The target is a bacterial DUF5069 domain-containing protein: MDLRTSRPRSPYATVGGIRFLPRTIDKMRAHLSGTAGDYVAHTGASRTIFRLFGISSGTFEEIVKANQTDEEILVALMGVKKLTPAEIDRFSNGLFMRVACWWLRNDCDPS

The starting binder is a nanobody (VHH): QVQLVESGGGLVQAGDSLRLSCAASGRTDSLGSMGWFRQAPGKERERVASILLFFGLTDYADSVKGRFTISRDNAKRTLYLQMNTLKPEDTAVYYCAAGDYDRYEYWGQGTQVTVSS

Modelled complex:
């Protein structure tokens, strides 16, 4: 994905019920391809995904590098730390995520 | 638009401290994050420290953790980087950056920090 000429998926999008994860993956894929532009994959709101799974941004990078699909990435993340449905709900609907999603609501593919 | 101006760089010896400042002007109420980045000759630009402004959450590169501190003043228009126990490998051009939770759209011109042994 080339984020110099396009926008990542909506901050509201989910994989496995985990909000923001599709957007975080898009930014990391763009980073690995050298096409992230102004987007940052290792800091900013992406840090909440890394904290959720208890991993570093470097570990997340390696997981994205090694896997082709969002579902494969989720399986690998759950292999590091398995999340319960309650933990996923608290993260996806918690205060930080609501604020971040609102702030970023218009910085995504307009479709 | 937002303008960022760095100051406080210079030539110092290993073990010294420096404090960098970044004055932000313009539409700063739209900013979600600010940070310090650096670029040494022949190397890629790297994140040094960042802060999410609404939540006050800070993040540091492992190489500076415990030595550098990012902060901002009560007016929230000036970002600081306190750099203690400086090493020659900290030599770089330091850039202030600002943007939303996902990207840094605005960049300063940079300030040179040179640490001699």
């Amino acid at each position: 994905m080339d984020l110099r000429t396009s926008r990542p998926r909506s901050p509201y999008a989910t994989v496995g019920g985990i909000r923001f994860l599709p957007r975080t993956i898009d930014k990391m894929r763009a980073h690995l391809s050298g096409t992230a532009g102004d987007y940052v994959a290792h800091t900013g709101a992406s840090r909440t995904i890394f904290r959720l799974f208890g991993i570093s941004s470097g570990t997340f990078e390696e997981i994205v590098k090694a896997n082709q699909t969002d579902e494969e990435i989720l399986v690998a993340l759950m292999g590091v730390k398995k999340l319960t449905p309650a933990e996923i709900d608290r993260f996806s609907n918690g205060l930080f995520m609501r604020v971040a999603c609102w702030w970023l609501r218009n910085d995504c593919d307009p479709s | 638009q937002v303008q960022l101006v760095e100051s406080g760089g210079g030539l110092v010896q290993a073990g010294d401290s420096l404090r960098l400042s970044c004055a932000a002007s313009g539409r700063t109420d739209s900013l979600g994050s600010m940070g310090w980045f650096r670029q040494a000759p022949g190397k890629e630009r790297e994140r040094v420290a960042s802060i999410l402004l609404f939540f006050g959450l800070t993040d540091y590169a492992d190489s500076v953790k415990g030595r550098f501190t990012i902060s901002r003043d009560n007016a929230k228009r000036t970002l600081y980087l306190q750099m203690n126990t400086l090493k020659p490998e900290d030599t770089a051009v330091y850039y202030c950056a600002a943007g939303d939770y996902d990207r840094y759209e605005y960049w300063g011109q940079g300030t040179q920090v040179t640490v001699s042994s």

The site combines helical target residues, including Arg23, Lys27, Arg47, Phe96, Val99, Trp103 and Leu104, with loop residues such as Asp38, Tyr39, Val40, Thr43 and Asp107. Numbering runs sequentially along each chain, not by an antibody scheme. All structures and binding effects here are computed, not measured. Each candidate mutates the binder and is compared with the working design, the best one so far.

Problem: In CDR2, Phe54 packs against target Val99, and Phe55 against target Phe96 and Val99. Explain briefly how Phe54Ser with Phe55His changes binding.

Solution: The pair is predicted to erode binding severely, and no reliable pose emerges. Smaller, more polar side chains probably cover this hydrophobic patch poorly, though either mutation could be responsible.

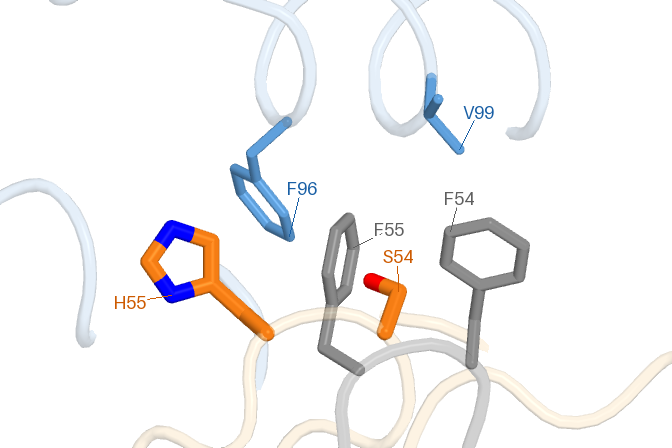
Phe54Ser and Phe55His near target Phe96 and Val99, with old side chains in gray, new ones in orange and target residues in blue. The close-ups each come from a single predicted structure, whose polar contacts are dashed; the description keeps to bonds found in a majority of the models.

Problem: Arg103 in CDR3 lies against target Asp38 and Tyr39 and forms a salt bridge with target Asp107. If Arg103Tyr went in with Phe55Thr, at the hydrophobic patch, would the complex be more or less stable?

Solution: Much less stable, by prediction, with no convincing pose. Tyrosine lacks the charge for a salt bridge and threonine offers less nonpolar surface, so both may contribute.

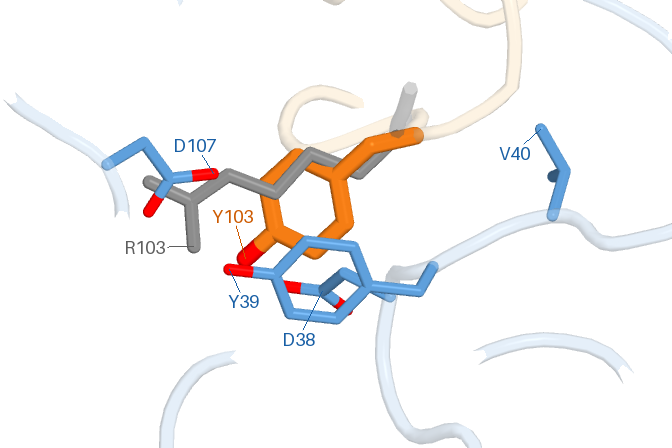
Arg103Tyr laid onto the earlier design's pose, beside target Asp38, Tyr39 and Asp107.

Problem: Ser30 in CDR1 only grazes target Trp103. Does Ser30Thr strengthen the binder's hold?

Solution: No, predicted binding stays roughly where it was. Threonine also just brushes the ring, so its extra methyl group seems to find little to do.

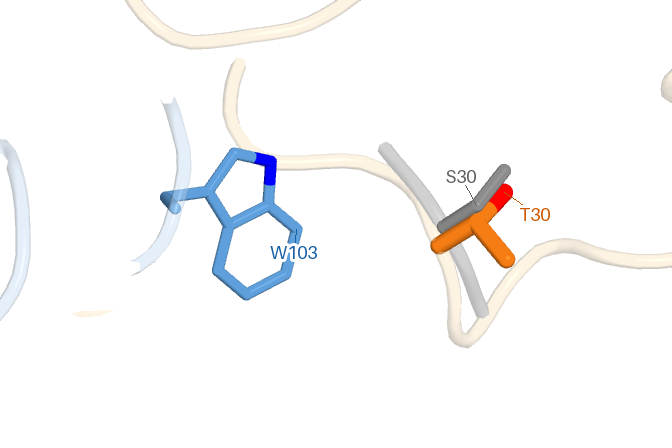
Ser30Thr beside target Trp103.

Problem: Asp59 in CDR2 hydrogen-bonds to target Thr43 and forms a salt bridge with target Arg47. Tyr104 in CDR3 rests on target Val40 and shares a backbone hydrogen bond with target Asp38. Would Asp59Tyr with Tyr104Asn hurt the grip?

Solution: Yes, predicted binding weakens greatly, and the binder cannot be placed with confidence. Losing the acid, the aromatic ring or both could explain it.

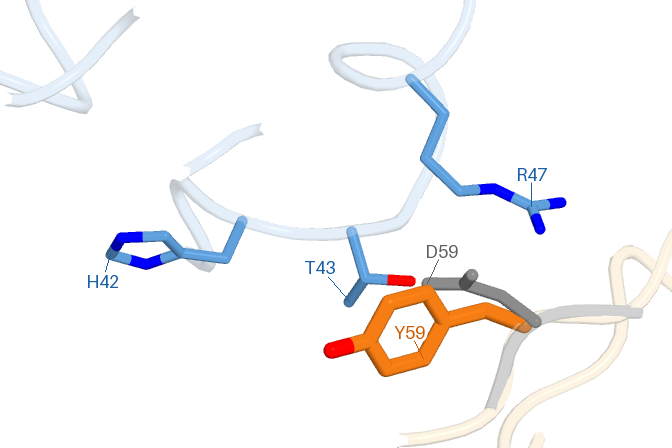
Asp59Tyr laid onto the earlier design's pose, near target His42, Thr43 and Arg47.

Problem: How would Ser30Asp, at the CDR1 position that skims target Trp103, change the interaction?

Solution: The prediction shows little change. Aspartate remains marginal to the interface, and the backbone hydrogen bond from binder Thr58 to target Arg47 disappears at no evident cost.

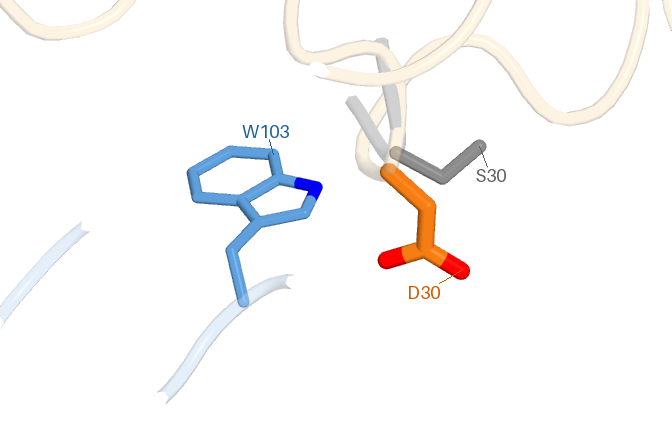
Ser30Asp beside target Trp103.

Problem: Gly32, also in CDR1, makes only slight contact with target Trp103. Explain how Gly32Ala changes binding.

Solution: It boosts predicted binding and joins the working design. Alanine packs against that tryptophan, while binder Tyr101 gains contact with target Phe96 and binder Phe54 leaves target Val99. The methyl group plausibly fills a small gap, and may also steady the loop.

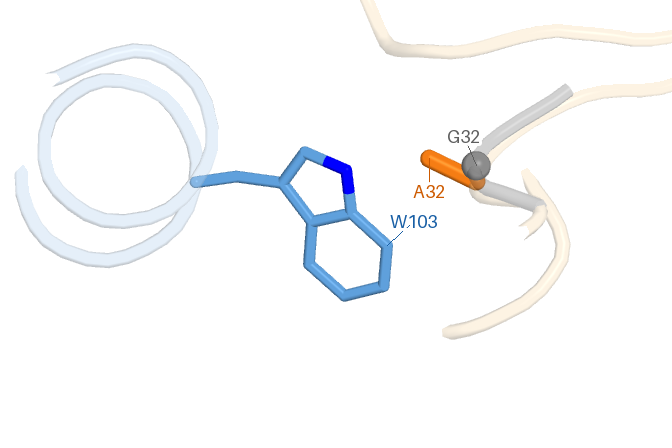
Gly32Ala beside target Trp103.

Problem: Leu52 in CDR2 sits against target Phe96, and Phe55 against target Phe96 and Val99. With Leu52Ile and Phe55Tyr, would the complex be more or less stable?

Solution: Less stable, according to the prediction. Ile52 touches target Gly44 and Phe96, but Tyr55 keeps Phe96 and loses Val99. The hydroxyl may suit this nonpolar patch poorly, or isoleucine's branching may shift the loop.

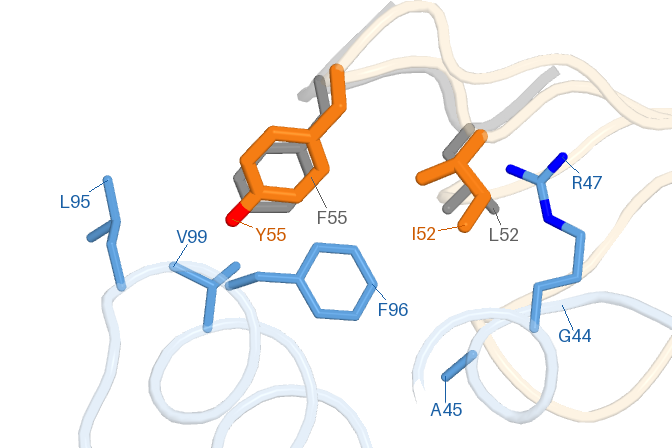
Leu52Ile and Phe55Tyr near target Gly44, Phe96 and Val99.

Problem: Asp100 in CDR3 packs against target Leu104, close to the like charge of target Asp107. Does Asp100Asn, together with Phe55Met at the hydrophobic patch, strengthen the hold?

Solution: No, predicted binding gets far weaker, with no dependable pose. Any relief of repulsion is apparently outweighed, perhaps by losing the ring at 55 or a role of Asp100 in shaping its loop.

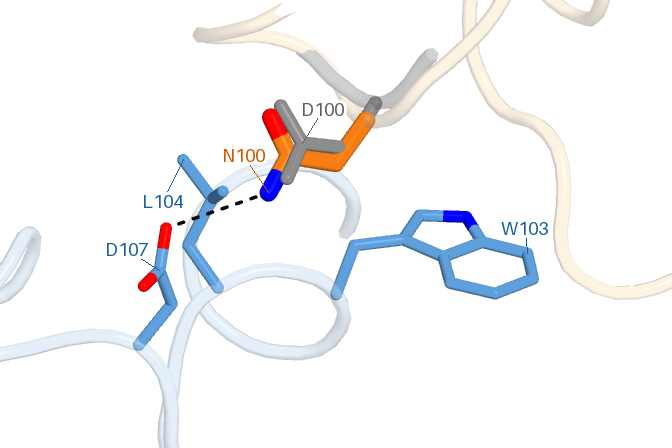
Asp100Asn near target Trp103, Leu104 and Asp107.

Problem: Arg103 contacts target Asp38 and Tyr39 and pairs with target Asp107. Would Arg103Leu hurt the grip?

Solution: Yes, it is predicted to weaken binding sharply, leaving no trustworthy pose. This mutation stands alone, so the loss traces to position 103. A hydrophobic side chain between the target's aspartates probably leaves their charges uncompensated.

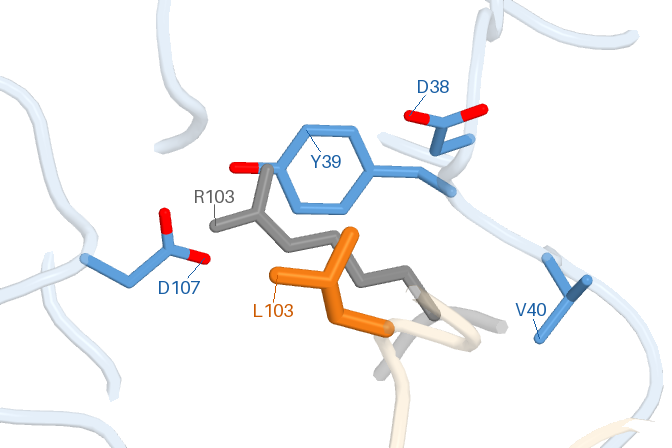
Arg103Leu near target Asp38, Tyr39 and Asp107.

Problem: Arg103 bridges to target Asp107, while Glu105 in CDR3 scarcely reaches target Asp38. How would Arg103Lys with Glu105Leu change the interaction?

Solution: They are predicted to strengthen it, and both enter the working design. Lys103 keeps the salt bridge and the packing on target Asp38 and Tyr39, despite lying near positively charged target Arg23. Leu105 now packs against target Asp38. Removing an acid from this acidic neighbourhood may help, but neither mutation is tested alone.

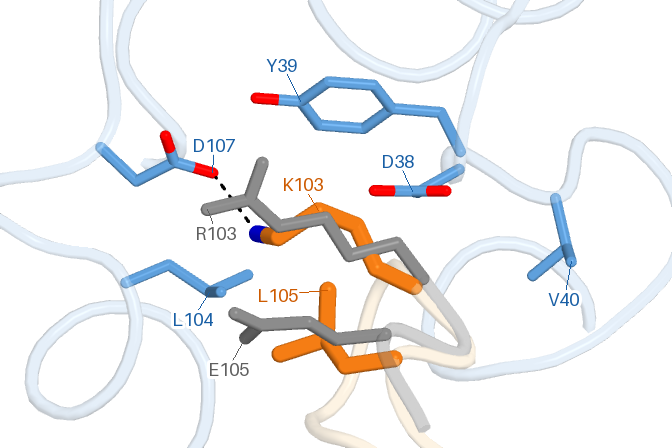
Arg103Lys and Glu105Leu near target Asp38, Tyr39 and Asp107.

Problem: Leu57 in CDR2 brushes target Arg47, Arg51 and Phe96, and Lys103 pairs with target Asp107. Explain how Leu57Ile with Lys103Arg changes binding.

Solution: They leave predicted binding about as is, and the working design stands. Arg103 retains the salt bridge, now near the like charge of target Arg7, and Ile57 has no lasting contact. Binder Thr58 loses its bond to target Arg47, and binder Tyr101 its packing on target Ala45. Either basic residue appears to serve at 103.

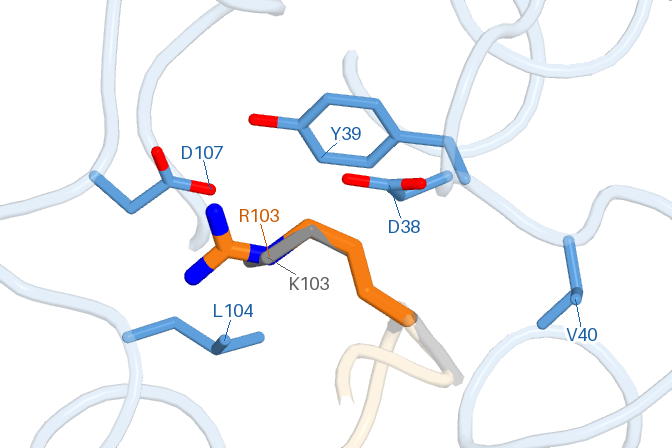
Lys103Arg near target Asp38, Tyr39 and Asp107.

Problem: If Leu57Gln and Lys103Thr replaced that lightly engaged leucine and salt-bridging lysine, would the complex be more or less stable?

Solution: Far less stable, as modelled. Thr103 still packs against target Asp38 and Tyr39 but has no salt bridge, and Gln57 just grazes target Arg51. The same Thr58 and Tyr101 contacts vanish, as does the hydrogen bond from binder Asp59 to target Thr43. The missing charge is a likely cause, though Gln57 may share the blame.

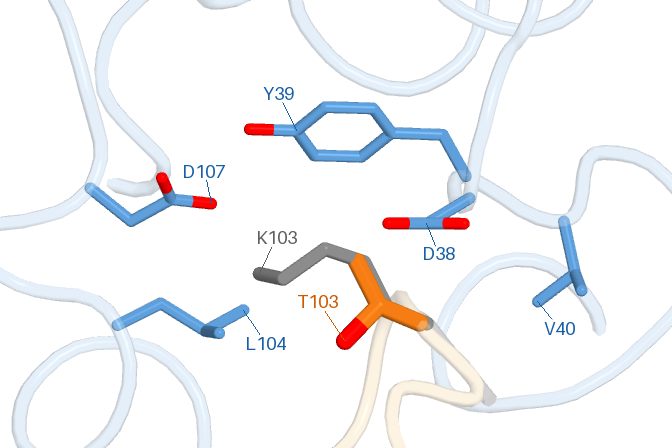
Lys103Thr near target Asp38, Tyr39 and Asp107.

Problem: Ala32 rests on target Trp103, and Lys103 lies by target Asp38 and Asp107. Does Ala32Met with Lys103Glu strengthen the hold?

Solution: No, predicted binding falls steeply and no clear pose is found. Glutamate would face like charges, and methionine may overfill the space beside the tryptophan.

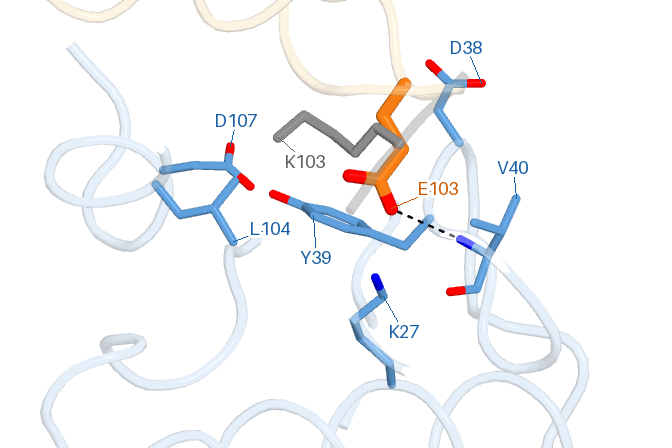
Lys103Glu near target Lys27, Asp38 and Asp107.

Problem: Ala32 touches target Trp103, and Asp59 engages target Thr43 and Arg47. Would Ala32Trp with Asp59Gln hurt the grip?

Solution: Yes, predicted binding is much weaker, without a credible pose. Tryptophan may be too bulky here, and glutamine can hydrogen-bond but cannot form a salt bridge. Their effects cannot be separated.

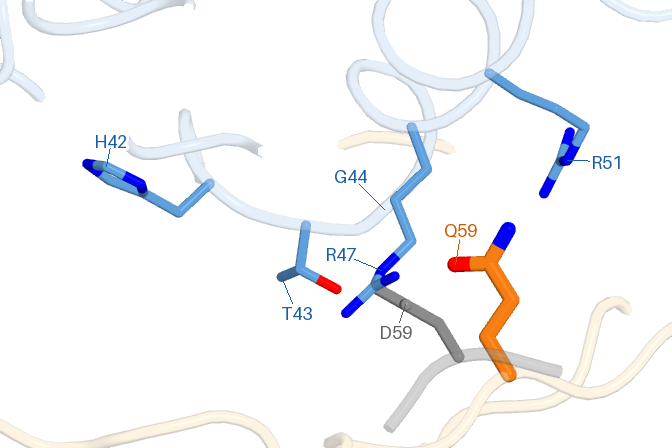
Asp59Gln near target Thr43, Arg47 and Arg51.

Problem: Thr58 in CDR2 makes a backbone hydrogen bond to target Arg47. Asp102 in CDR3 forms salt bridges with target Arg23 and Lys27, packs against target Tyr39 and Leu104, and bonds backbone to backbone with target Val40. How would Thr58Ile with Asp102Met change the interaction?

Solution: They are expected to weaken it greatly, and the pose becomes uncertain. Isoleucine could in principle keep a backbone bond, so the lost charge at 102 is the likelier cause.

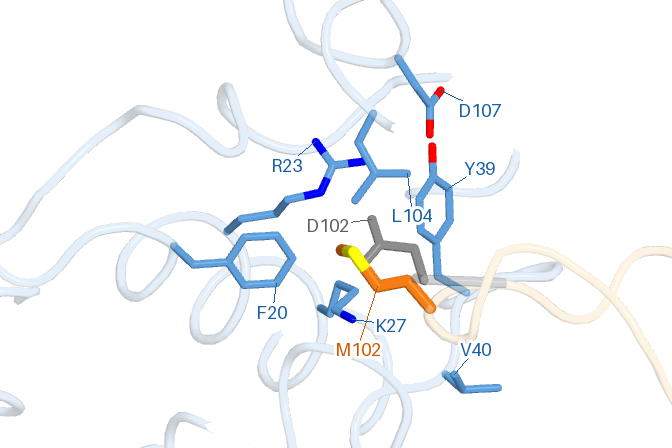
Asp102Met laid onto the earlier design's pose, near target Arg23, Lys27 and Tyr39.

Problem: Ser30 skims target Trp103, and Asp102 pairs with target Arg23 and Lys27. Explain how Ser30Tyr with Asp102Glu changes binding.

Solution: They erode predicted binding badly. Glu102 keeps aspartate's contacts and Tyr30 remains peripheral, but binder Tyr101 loses its packing on target Val99 and Leu104. The longer acid may displace CDR3, although the contacts explain so large a drop only partly and Tyr30 cannot be excluded.

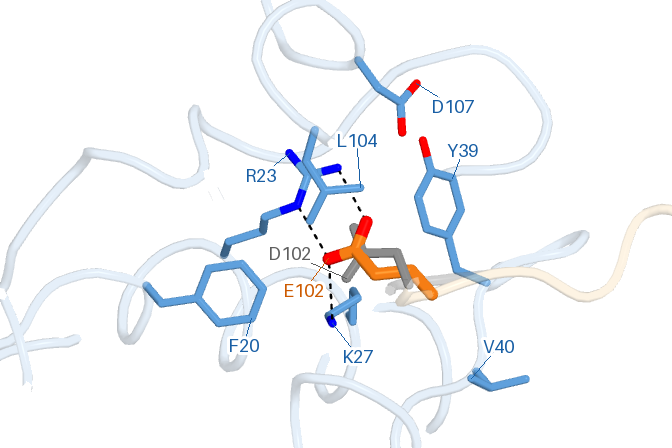
Asp102Glu near target Arg23, Lys27 and Leu104.

Problem: Asp102 meets target Arg23 and Lys27, while Tyr104 engages target Asp38 and Val40. With Asp102Phe and Tyr104Lys, would the complex be more or less stable?

Solution: Much less stable in the prediction, which settles on no firm pose. Phenylalanine puts uncharged bulk against basic residues, and lysine may cover the valine less well than a ring does.

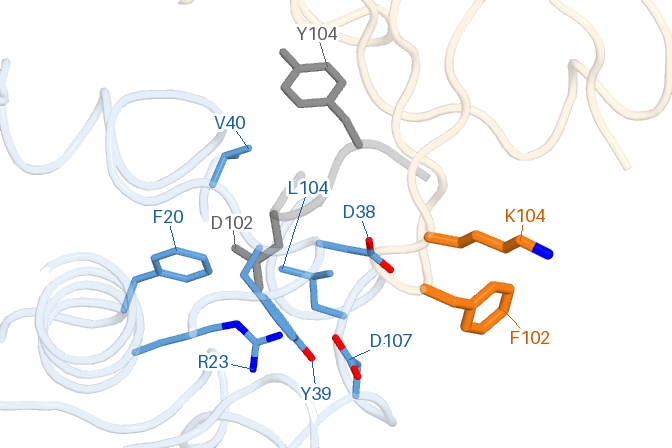
Asp102Phe and Tyr104Lys laid onto the earlier design's pose, near target Arg23, Asp38 and Val40.

Problem: Tyr101 in CDR3 shares a backbone hydrogen bond with target Ala45 and nestles among target Phe96, Val99, Ala100, Trp103 and Leu104. Asp59 pairs with target Arg47. Does Asp59Ile with Tyr101Ile strengthen the hold?

Solution: No, predicted binding gets far weaker, and no reliable placement results. Isoleucine probably cannot fill the tyrosine's pocket, and at 59 it supplies no charge. Either loss might suffice.

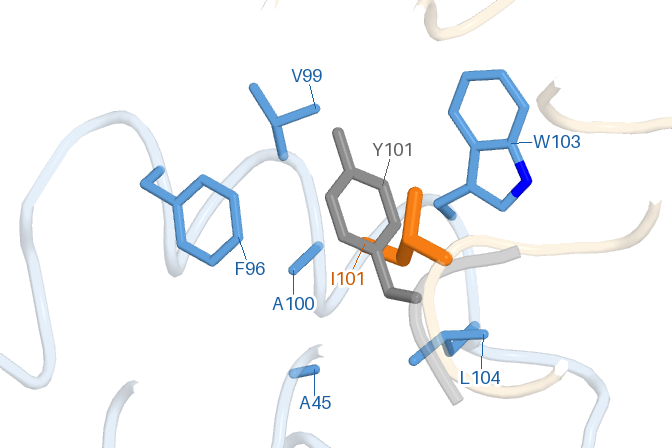
Tyr101Ile among target Ala45, Phe96, Val99, Ala100, Trp103 and Leu104.

Problem: Leu31 in CDR1 hardly touches target Trp103, and Phe54 now has no consistent target contact. Would Leu31Val with Phe54Arg hurt the grip?

Solution: No, they are predicted to improve it, and both are kept. Arg54 packs against target Val99, Val31 stays marginal, and binder Leu105 loses contact with target Asp38. Arginine may lay its nonpolar stem on the valine while its charge stays in water, but Val31 could also contribute.

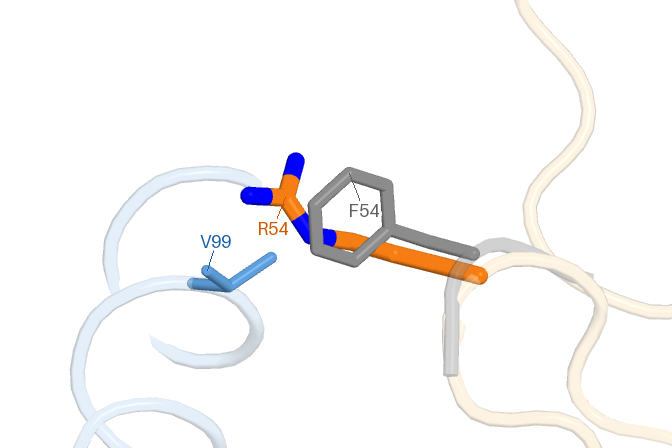
Phe54Arg beside target Val99.

The best design overall carries Leu31Val, Gly32Ala, Phe54Arg, Arg103Lys and Glu105Leu. It is predicted to bind far better than the start, with moderate confidence in the modelled interface: QVQLVESGGGLVQAGDSLRLSCAASGRTDSVASMGWFRQAPGKERERVASILLRFGLTDYADSVKGRFTISRDNAKRTLYLQMNTLKPEDTAVYYCAAGDYDKYLYWGQGTQVTVSS

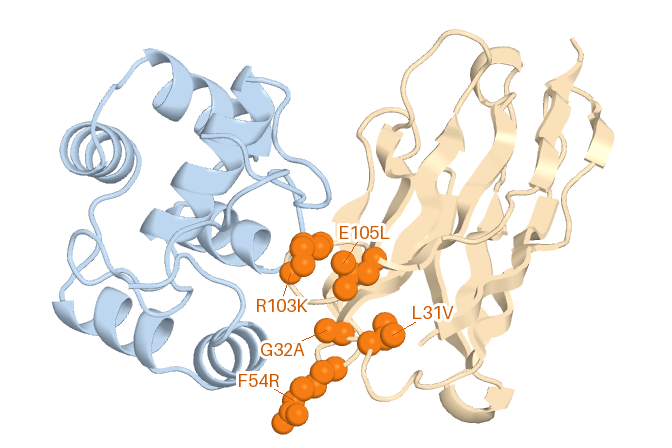
The final complex, with the target in pale blue, the binder in pale orange and side chains that differ from the start as orange spheres.

The predictions favor a binder that matches the target's charges. The clearest case is lysine or arginine at binder position 103, facing target Asp107. They also favor keeping binder Asp102 against target Arg23 and Lys27, and binder Asp59 against target Thr43 and Arg47, though these were changed only alongside other mutations.

With the same caveat, the nonpolar surfaces appear to want binder Tyr101 in the pocket by target Trp103, binder Leu52 and Phe55 on target Phe96, and binder Tyr104 on target Val40. A small alanine at binder position 32 adds packing on target Trp103. There is more freedom at the binder's edges, where 30 tolerates threonine or aspartate, 54 accepts arginine and 105 accepts leucine.

The predictions argue against a neutral or acidic residue at binder position 103 and, less certainly, against bulk at 32, removing the acid at 59, replacing Phe55, or even lengthening Asp102 to glutamate.